# Changing a nanobody against a DUF3022 family protein

The target is a DUF3022 family protein from Burkholderiaceae, possibly a single domain of it: MARPPFLFNDPLREHLARVISDLLPETAHFTDTQTEGGHPALRIDWTVSPFSRRHSKVTLDVVFVDSSLARYAAAPLNERARAEAVLRAYVEAVIGSMEEQYALGKETEPVSEVELGREFA

The starting nanobody, numbered sequentially like the target: QVQLVETGGGLVQPGGSLRLSCTASGFTFSDDGMNWVRQAPGKGLEWLSRISSDGSYIKYADSVKGRFTISRDNAKNTLYLQMNSLQPDDTAVYFCARDRYDSGGKPLGLASWGQGTQVTVSS

Co-folded model of the target and the binder:
Amino acid sequence: MARPPFLFNDPLREHLARVISDLLPETAHFTDTQTEGGHPALRIDWTVSPFSRRHSKVTLDVVFVDSSLARYAAAPLNERARAEAVLRAYVEAVIGSMEEQYALGKETEPVSEVELGREFA
Amino acid sequence: QVQLVETGGGLVQPGGSLRLSCTASGFTFSDDGMNWVRQAPGKGLEWLSRISSDGSYIKYADSVKGRFTISRDNAKNTLYLQMNSLQPDDTAVYFCARDRYDSGGKPLGLASWGQGTQVTVSS
């Protein structure tokens, strides 16, 4: 399946995917997407461990709200590094929460989100 | 309104220990997962640990695993971080943060976090 259409290919989101890729298993796939509200997002799909009782494909959308991606794009390299650390910390926290819900046998939704606004950039 | 107040920071020598506390108000503490994060001088934010609402699930970042212990006391609306074997690289402002959830109870990231407490590890 081809990547969902955006008006433009976005190398910034490809870079940010690389920034967080080591937090995710090898099965993870990254795509550019957009929320219904028009916010740019990075979609991540992966498979949870086969040792769990529920074997599921899980989806996380990293959503850049309040023009945060545009501010990141305009920032100098040291401010980009700070923003990337925020991205990593938030994604790591959400993955932990998703893994907790799965480990506790709770119903999982097909898509979870993490929103990054002014705390990111 | 939601408030998270971190205490227990201070100056310690390398190898020392500190126990941080985070007192919560303005929400039902026992309903939410909680996190510790830190921010070192001139460095970015680093996620350290999470604990589920009832304490039954705990995860640590590799950088602190084996040295730090997260816990909570829901009767006191308090989150704790026991920090042992502290090193200069642990110098940072430490923050607690609650999980953010949607109306269906699914994770959305970190919600609010407090003003932080300074931990300085120095000879």

Every structure and every shift in binding described here comes from computation, not from experiment.

## K to E at position 106

Q: Binder K106, in CDR3, lies against target T108 and E109 and hydrogen-bonds to the backbone of E107. What happens when it becomes E?

A: Predicted affinity falls sharply, and the model finds no reliable placement for the binder. The likely cause is repulsion between the new negative charge and the target's nearby glutamates.

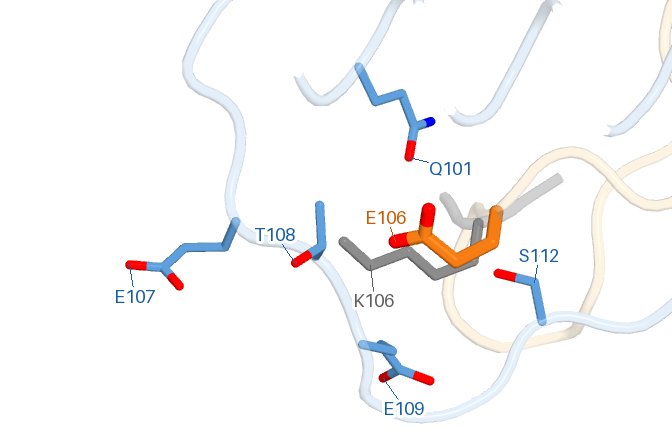
K to E at position 106, overlaid on the parent's pose near target E107, T108 and E109, with the old side chain gray, the new one orange and target residues blue. In every panel, a dashed line is a polar contact in that particular model; only those that persist from model to model count as bonds in the text.

## Y to H at position 57, Y to W at position 101

Q: Binder Y57, in CDR2, rests on target E100 and A103, while Y101, in CDR3, grazes target S97 and Q101. How do different rings fare?

A: Computed binding goes far down, leaving no dependable pose. Histidine may cover the target helix less well, or tryptophan may crowd it, but the effects cannot be separated.

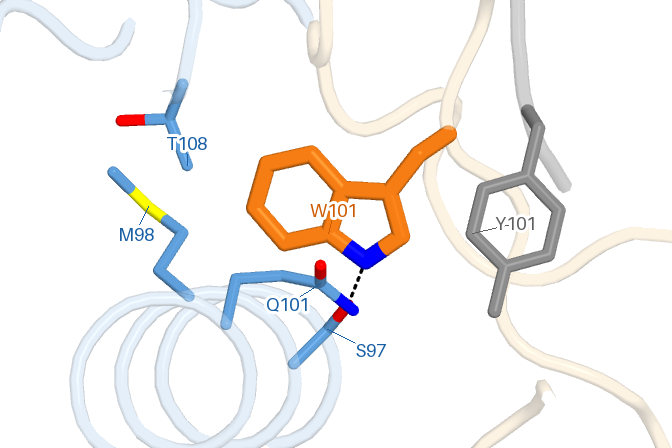
Y to W at position 101, near target S97, M98 and Q101.

## P to G at position 107

Q: Binder P107 sits against target S97. What does glycine do here?

A: This candidate is much less likely to bind, by the model, and its placement is uncertain. Glycine removes the side chain and frees the backbone, which probably costs both packing and loop shape.

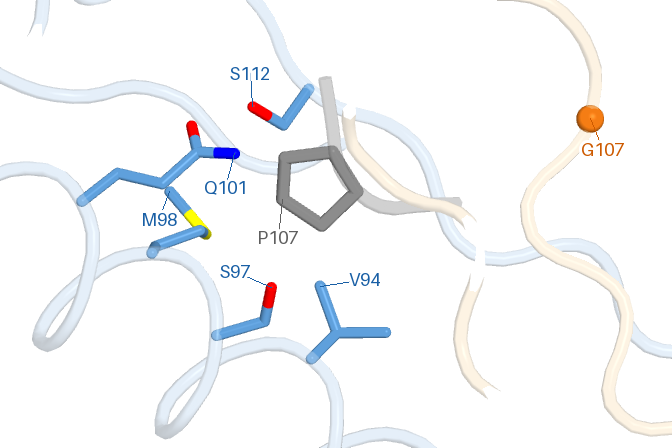
P to G at position 107, overlaid on the parent's pose near target V94 and S97.

## Y to L at position 101, K to R at 106, L to N at 108, G to P at 109

Q: Binder K106 meets target residues 107 to 109, and L108 leans on target E113. Binder Y101 skims target S97 and Q101, as G109 does V94, E113 and V114. What follows from changing all four?

A: The candidate underperforms badly in silico, with no trustworthy contacts to inspect. Asparagine gives up a nonpolar side chain and proline restricts the backbone, so either could disturb CDR3, though no single change can be blamed.

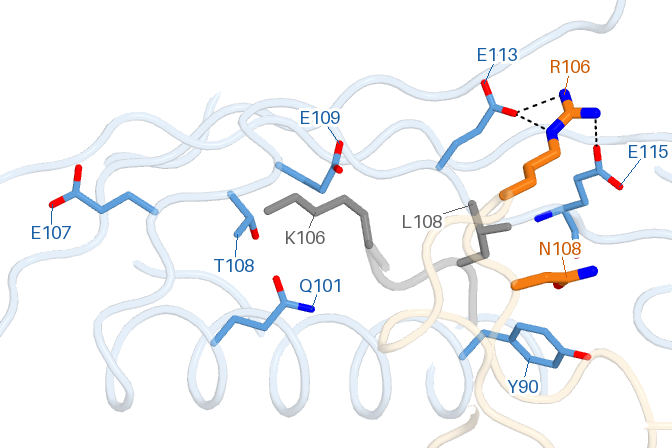
L to N at position 108 and K to R at position 106, near target E109, E113 and E115.

## R to T at position 50, Y to K at 57, R to H at 100, D to H at 102

Q: Binder R50 lies over target G96 and S97 and forms a salt bridge with E100, while Y57 covers target E100 and A103. Binder R100 only brushes target E115, and D102 has no lasting contact. How does this combination do?

A: Predicted affinity drops steeply, and no clear pose emerges. Threonine cannot replace the salt bridge, which is one plausible cause among several.

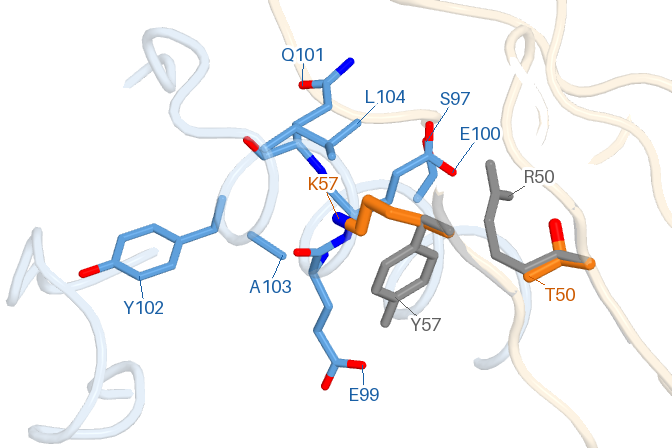
R to T at position 50 and Y to K at position 57, overlaid on the parent's pose near target S97, E100 and A103.

## G to S at position 105

Q: Binder G105 makes only glancing contact with target Q101. Does adding a small side chain matter?

A: Computed binding goes down. S105 finds no steady partner, so the contacts explain little; the loop may need a backbone shape that glycine adopts more easily.

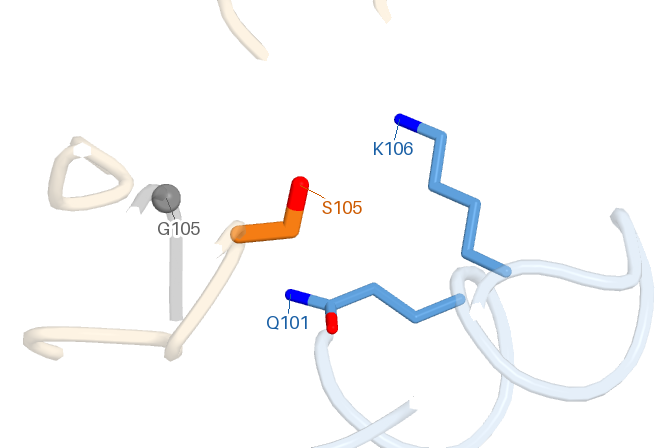
G to S at position 105, near target Q101 and K106.

## R to Q at positions 50 and 100

Q: Binder R50 pairs with target E100 beside G96 and S97, and binder R100 just reaches target E115. What if both become neutral but stay polar?

A: By the model, binding becomes far less likely, and the complex has no convincing arrangement. Removing two positive charges probably weakens attraction to this acidic surface, though each one's share is unknown.

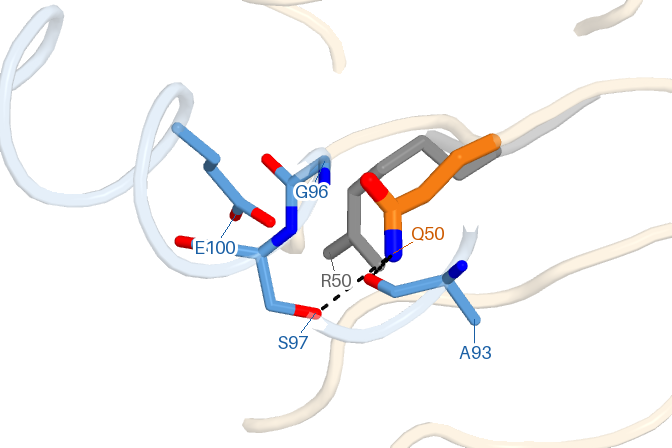
R to Q at position 50, near target G96, S97 and E100.

## L to I at position 108

Q: Binder L108 rests against E113 on a target strand. What does its isomer do?

A: Predicted affinity rises, and this candidate becomes the parent. I108 touches both target E113 and E115 and makes a backbone-to-backbone hydrogen bond with E115. Binder L110 also gains a backbone hydrogen bond to target Y90. Isoleucine branches close to the backbone and favors an extended shape, which may align CDR3 with the strand.

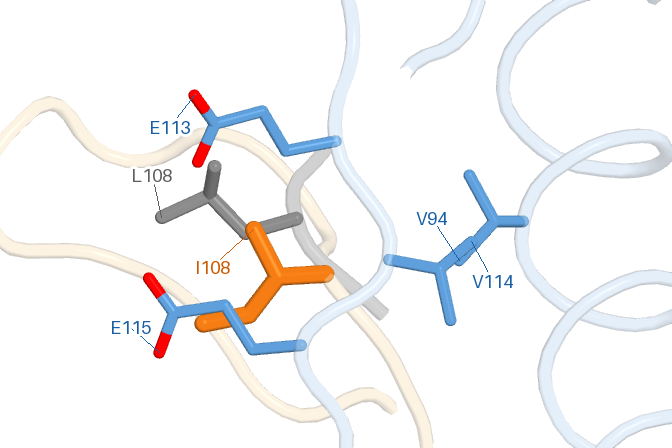
L to I at position 108, near target E113, V114 and E115.

## Y to F at position 57, S to D at position 103

Q: In this parent, binder Y57 covers target E99, E100 and A103, while binder S103 has no regular partner. What comes of removing the ring's hydroxyl and adding an acid to CDR3?

A: Computed binding goes up, and both changes carry forward. F57 keeps the same neighbors, D103 makes no steady contact, and binder R100 loses a hydrogen bond to the backbone of target E115. The hydroxyl seems dispensable, but these contacts do not explain the gain.

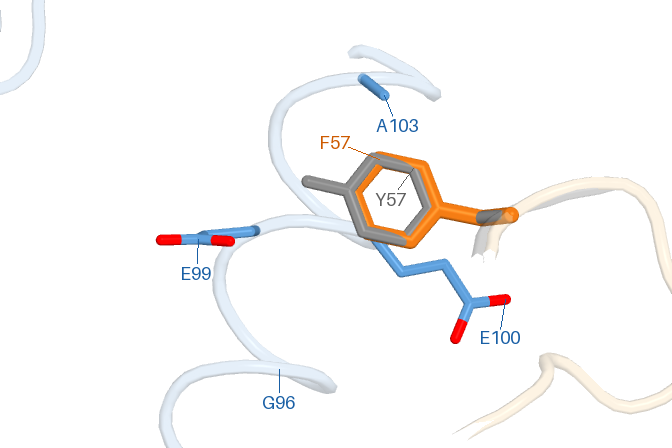
Y to F at position 57, near target E99, E100 and A103.

## S to H at position 52, L to Y at position 110

Q: Binder S52 touches target E100. Binder L110 nestles against target Y90 and A93, with a backbone hydrogen bond to Y90. How do rings fare at these positions?

A: The candidate heavily underperforms the parent in silico and cannot be placed with confidence. Both side chains grow, so one or both may be too bulky to fit against the helix.

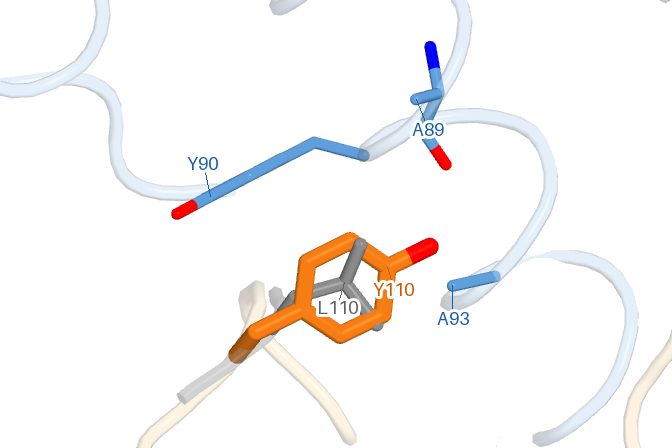
L to Y at position 110, overlaid on the parent's pose near target A89, Y90 and A93.

## P to V at position 107

Q: Binder P107 still contacts target S97. What happens with valine?

A: Predicted affinity holds about level, and the parent stays. V107 reaches target V94 as well as S97, but binder L45 loses target A89, and binder K106 loses a salt bridge with target E109. Unlike glycine, valine offers packing and some backbone restraint, which may be why it can stand in for proline.

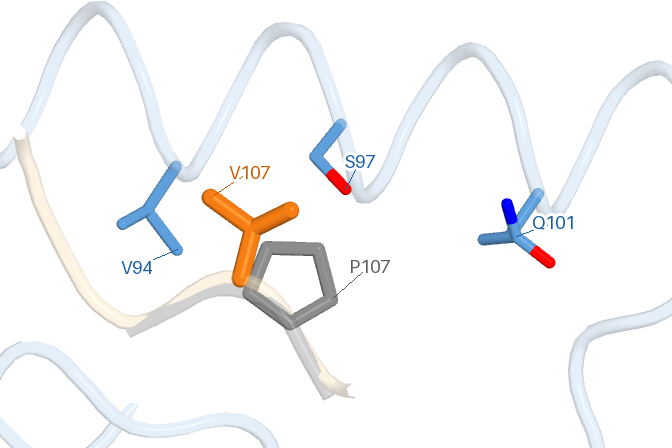
P to V at position 107, near target V94, S97 and Q101.

## I to T at position 58, Y to K at 101, K to R at 106, P to V at 107

Q: In the parent, binder K106 lies against target E109, forms a salt bridge with it and hydrogen-bonds to the backbone of target V111. Binder P107 touches target S97, while I58 and Y101 have no stable contacts. What do the four changes do together?

A: The candidate outperforms the parent in silico and replaces it, carrying all four forward. R106 keeps the E109 packing and V111 hydrogen bond, but its salt bridge is with target E113. V107 touches S97, and T58 and K101 make no lasting contact. Arginine's broad charged group may link the target's loop and strand better, and K101 may add long-range attraction, but neither is tested alone.

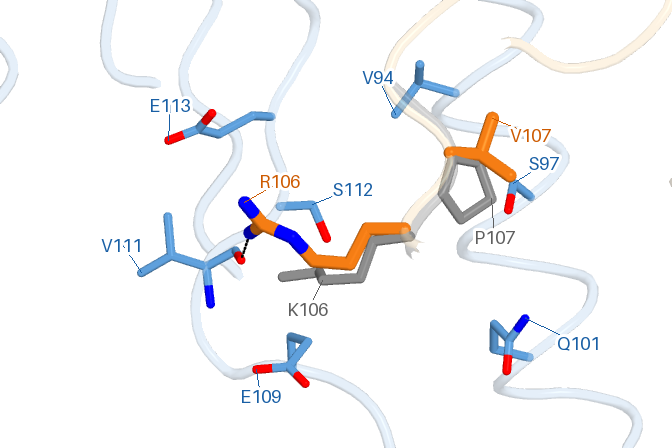
K to R at position 106 and P to V at position 107, near target S97, E109, V111 and E113.

## F to Y at position 57, R to K at 106, V to Y at 107, I to N at 108

Q: Binder F57 covers target E99, E100 and A103, and R106 engages target E109, V111 and E113. Binder V107 meets target S97, and I108 lies along target E113 and E115. How do two reversions and two other changes combine?

A: Computed binding goes down a long way. Y57 keeps the ring's contacts, K106 forms salt bridges with target E113 and E115, and Y107 touches target V94 and S97 and bonds backbone to backbone with E113. However, N108 leaves the strand and merely grazes target Y90. Binder R100 loses salt bridges with target E115 and E119, and binder K59 loses its packing against target E99. CDR3 appears to shift, giving up more than its new contacts repay.

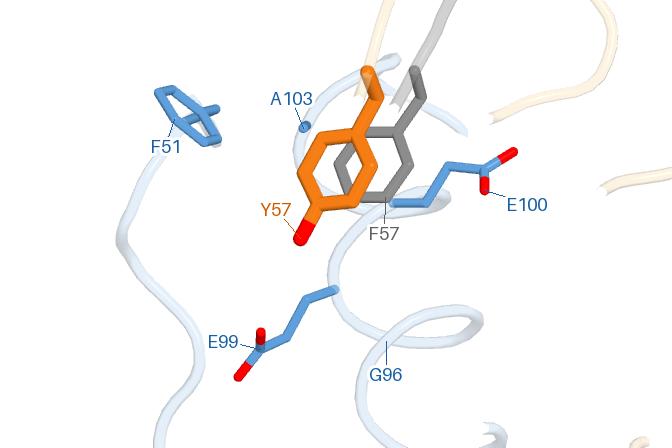
F to Y at position 57, near target E99, E100 and A103.

## F to E at position 57

Q: Binder F57 lies across target E99, E100 and A103. What does glutamate do in its place?

A: The model makes binding much less likely and settles on no reliable pose. The change probably both removes ring packing and introduces repulsion from two target glutamates.

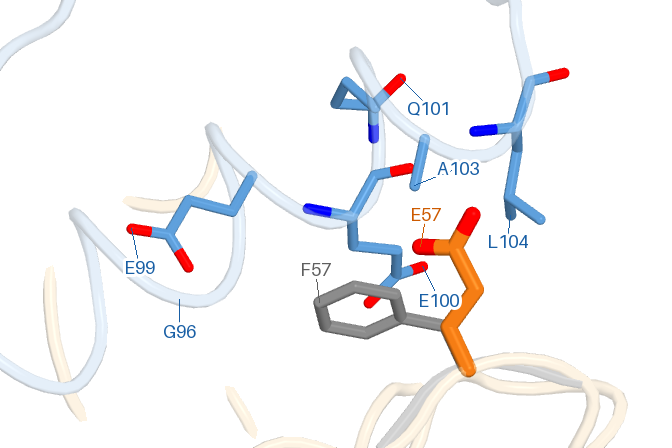
F to E at position 57, overlaid on the parent's pose near target E99, E100 and A103.

## R to H at position 50, F to H at position 57

Q: Binder R50 contacts target G96 and S97 and pairs with E100, while F57 covers target E99, E100 and A103. What happens with histidine at both?

A: Predicted affinity falls greatly. H50 hardly reaches target E100, and H57 touches E100 and L104 but no longer E99 or A103. Histidine is shorter than arginine and mostly neutral, so the missing salt bridge is a likely contributor, alongside the altered ring packing.

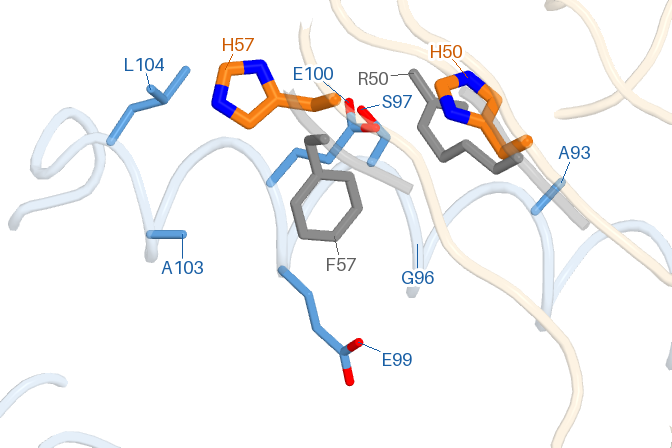
R to H at position 50 and F to H at position 57, near target S97, E100 and L104.

## The final design and what this target wants

The best design overall is: QVQLVETGGGLVQPGGSLRLSCTASGFTFSDDGMNWVRQAPGKGLEWLSRISSDGSFTKYADSVKGRFTISRDNAKNTLYLQMNSLQPDDTAVYFCARDRKDDGGRVIGLASWGQGTQVTVSS

It differs from the start by F57, T58, K101, D103, R106, V107 and I108. Its predicted affinity is far higher, and its interface is modelled with confidence.

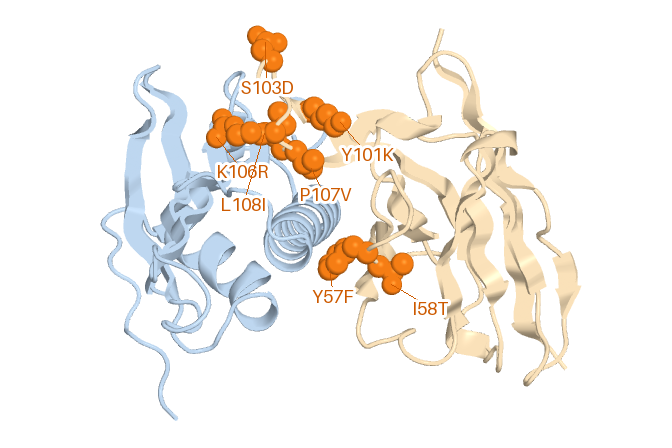
The final complex, with the target pale blue, the binder pale orange and the side chains that differ from the start as orange spheres.

The predictions favor nonpolar packing along the target's helix, combined with positive charges facing its glutamates. Binder L45 and W47 in the framework, together with L110, cover the patch formed by target A89, Y90, E92 and A93. Further along, binder R50 pairs with target E100 and K59 with target E99, beside a small S52 and an aromatic F57. Binder positions 45, 47 and 59 are never varied, so their roles rest on the modelled contacts alone.

In CDR3, the predictions favor glycine at 105, a long positive side chain at 106, proline or valine at 107, and isoleucine at 108 against the target strand, the clearest gain from a single change. Binder R100 adds salt bridges with target E115 and E119.

They disfavor glutamate at binder positions 57 and 106, serine at 105 and glycine at 107. Less certainly, because these changes come in groups, they also disfavor losing the arginines at 50 and 100, asparagine at 108, and bulky rings at 52 and 110. Charge appears to matter by location: binder D103 is tolerated where it has no steady contact, while an acid facing the target's glutamates sharply lowers predicted binding.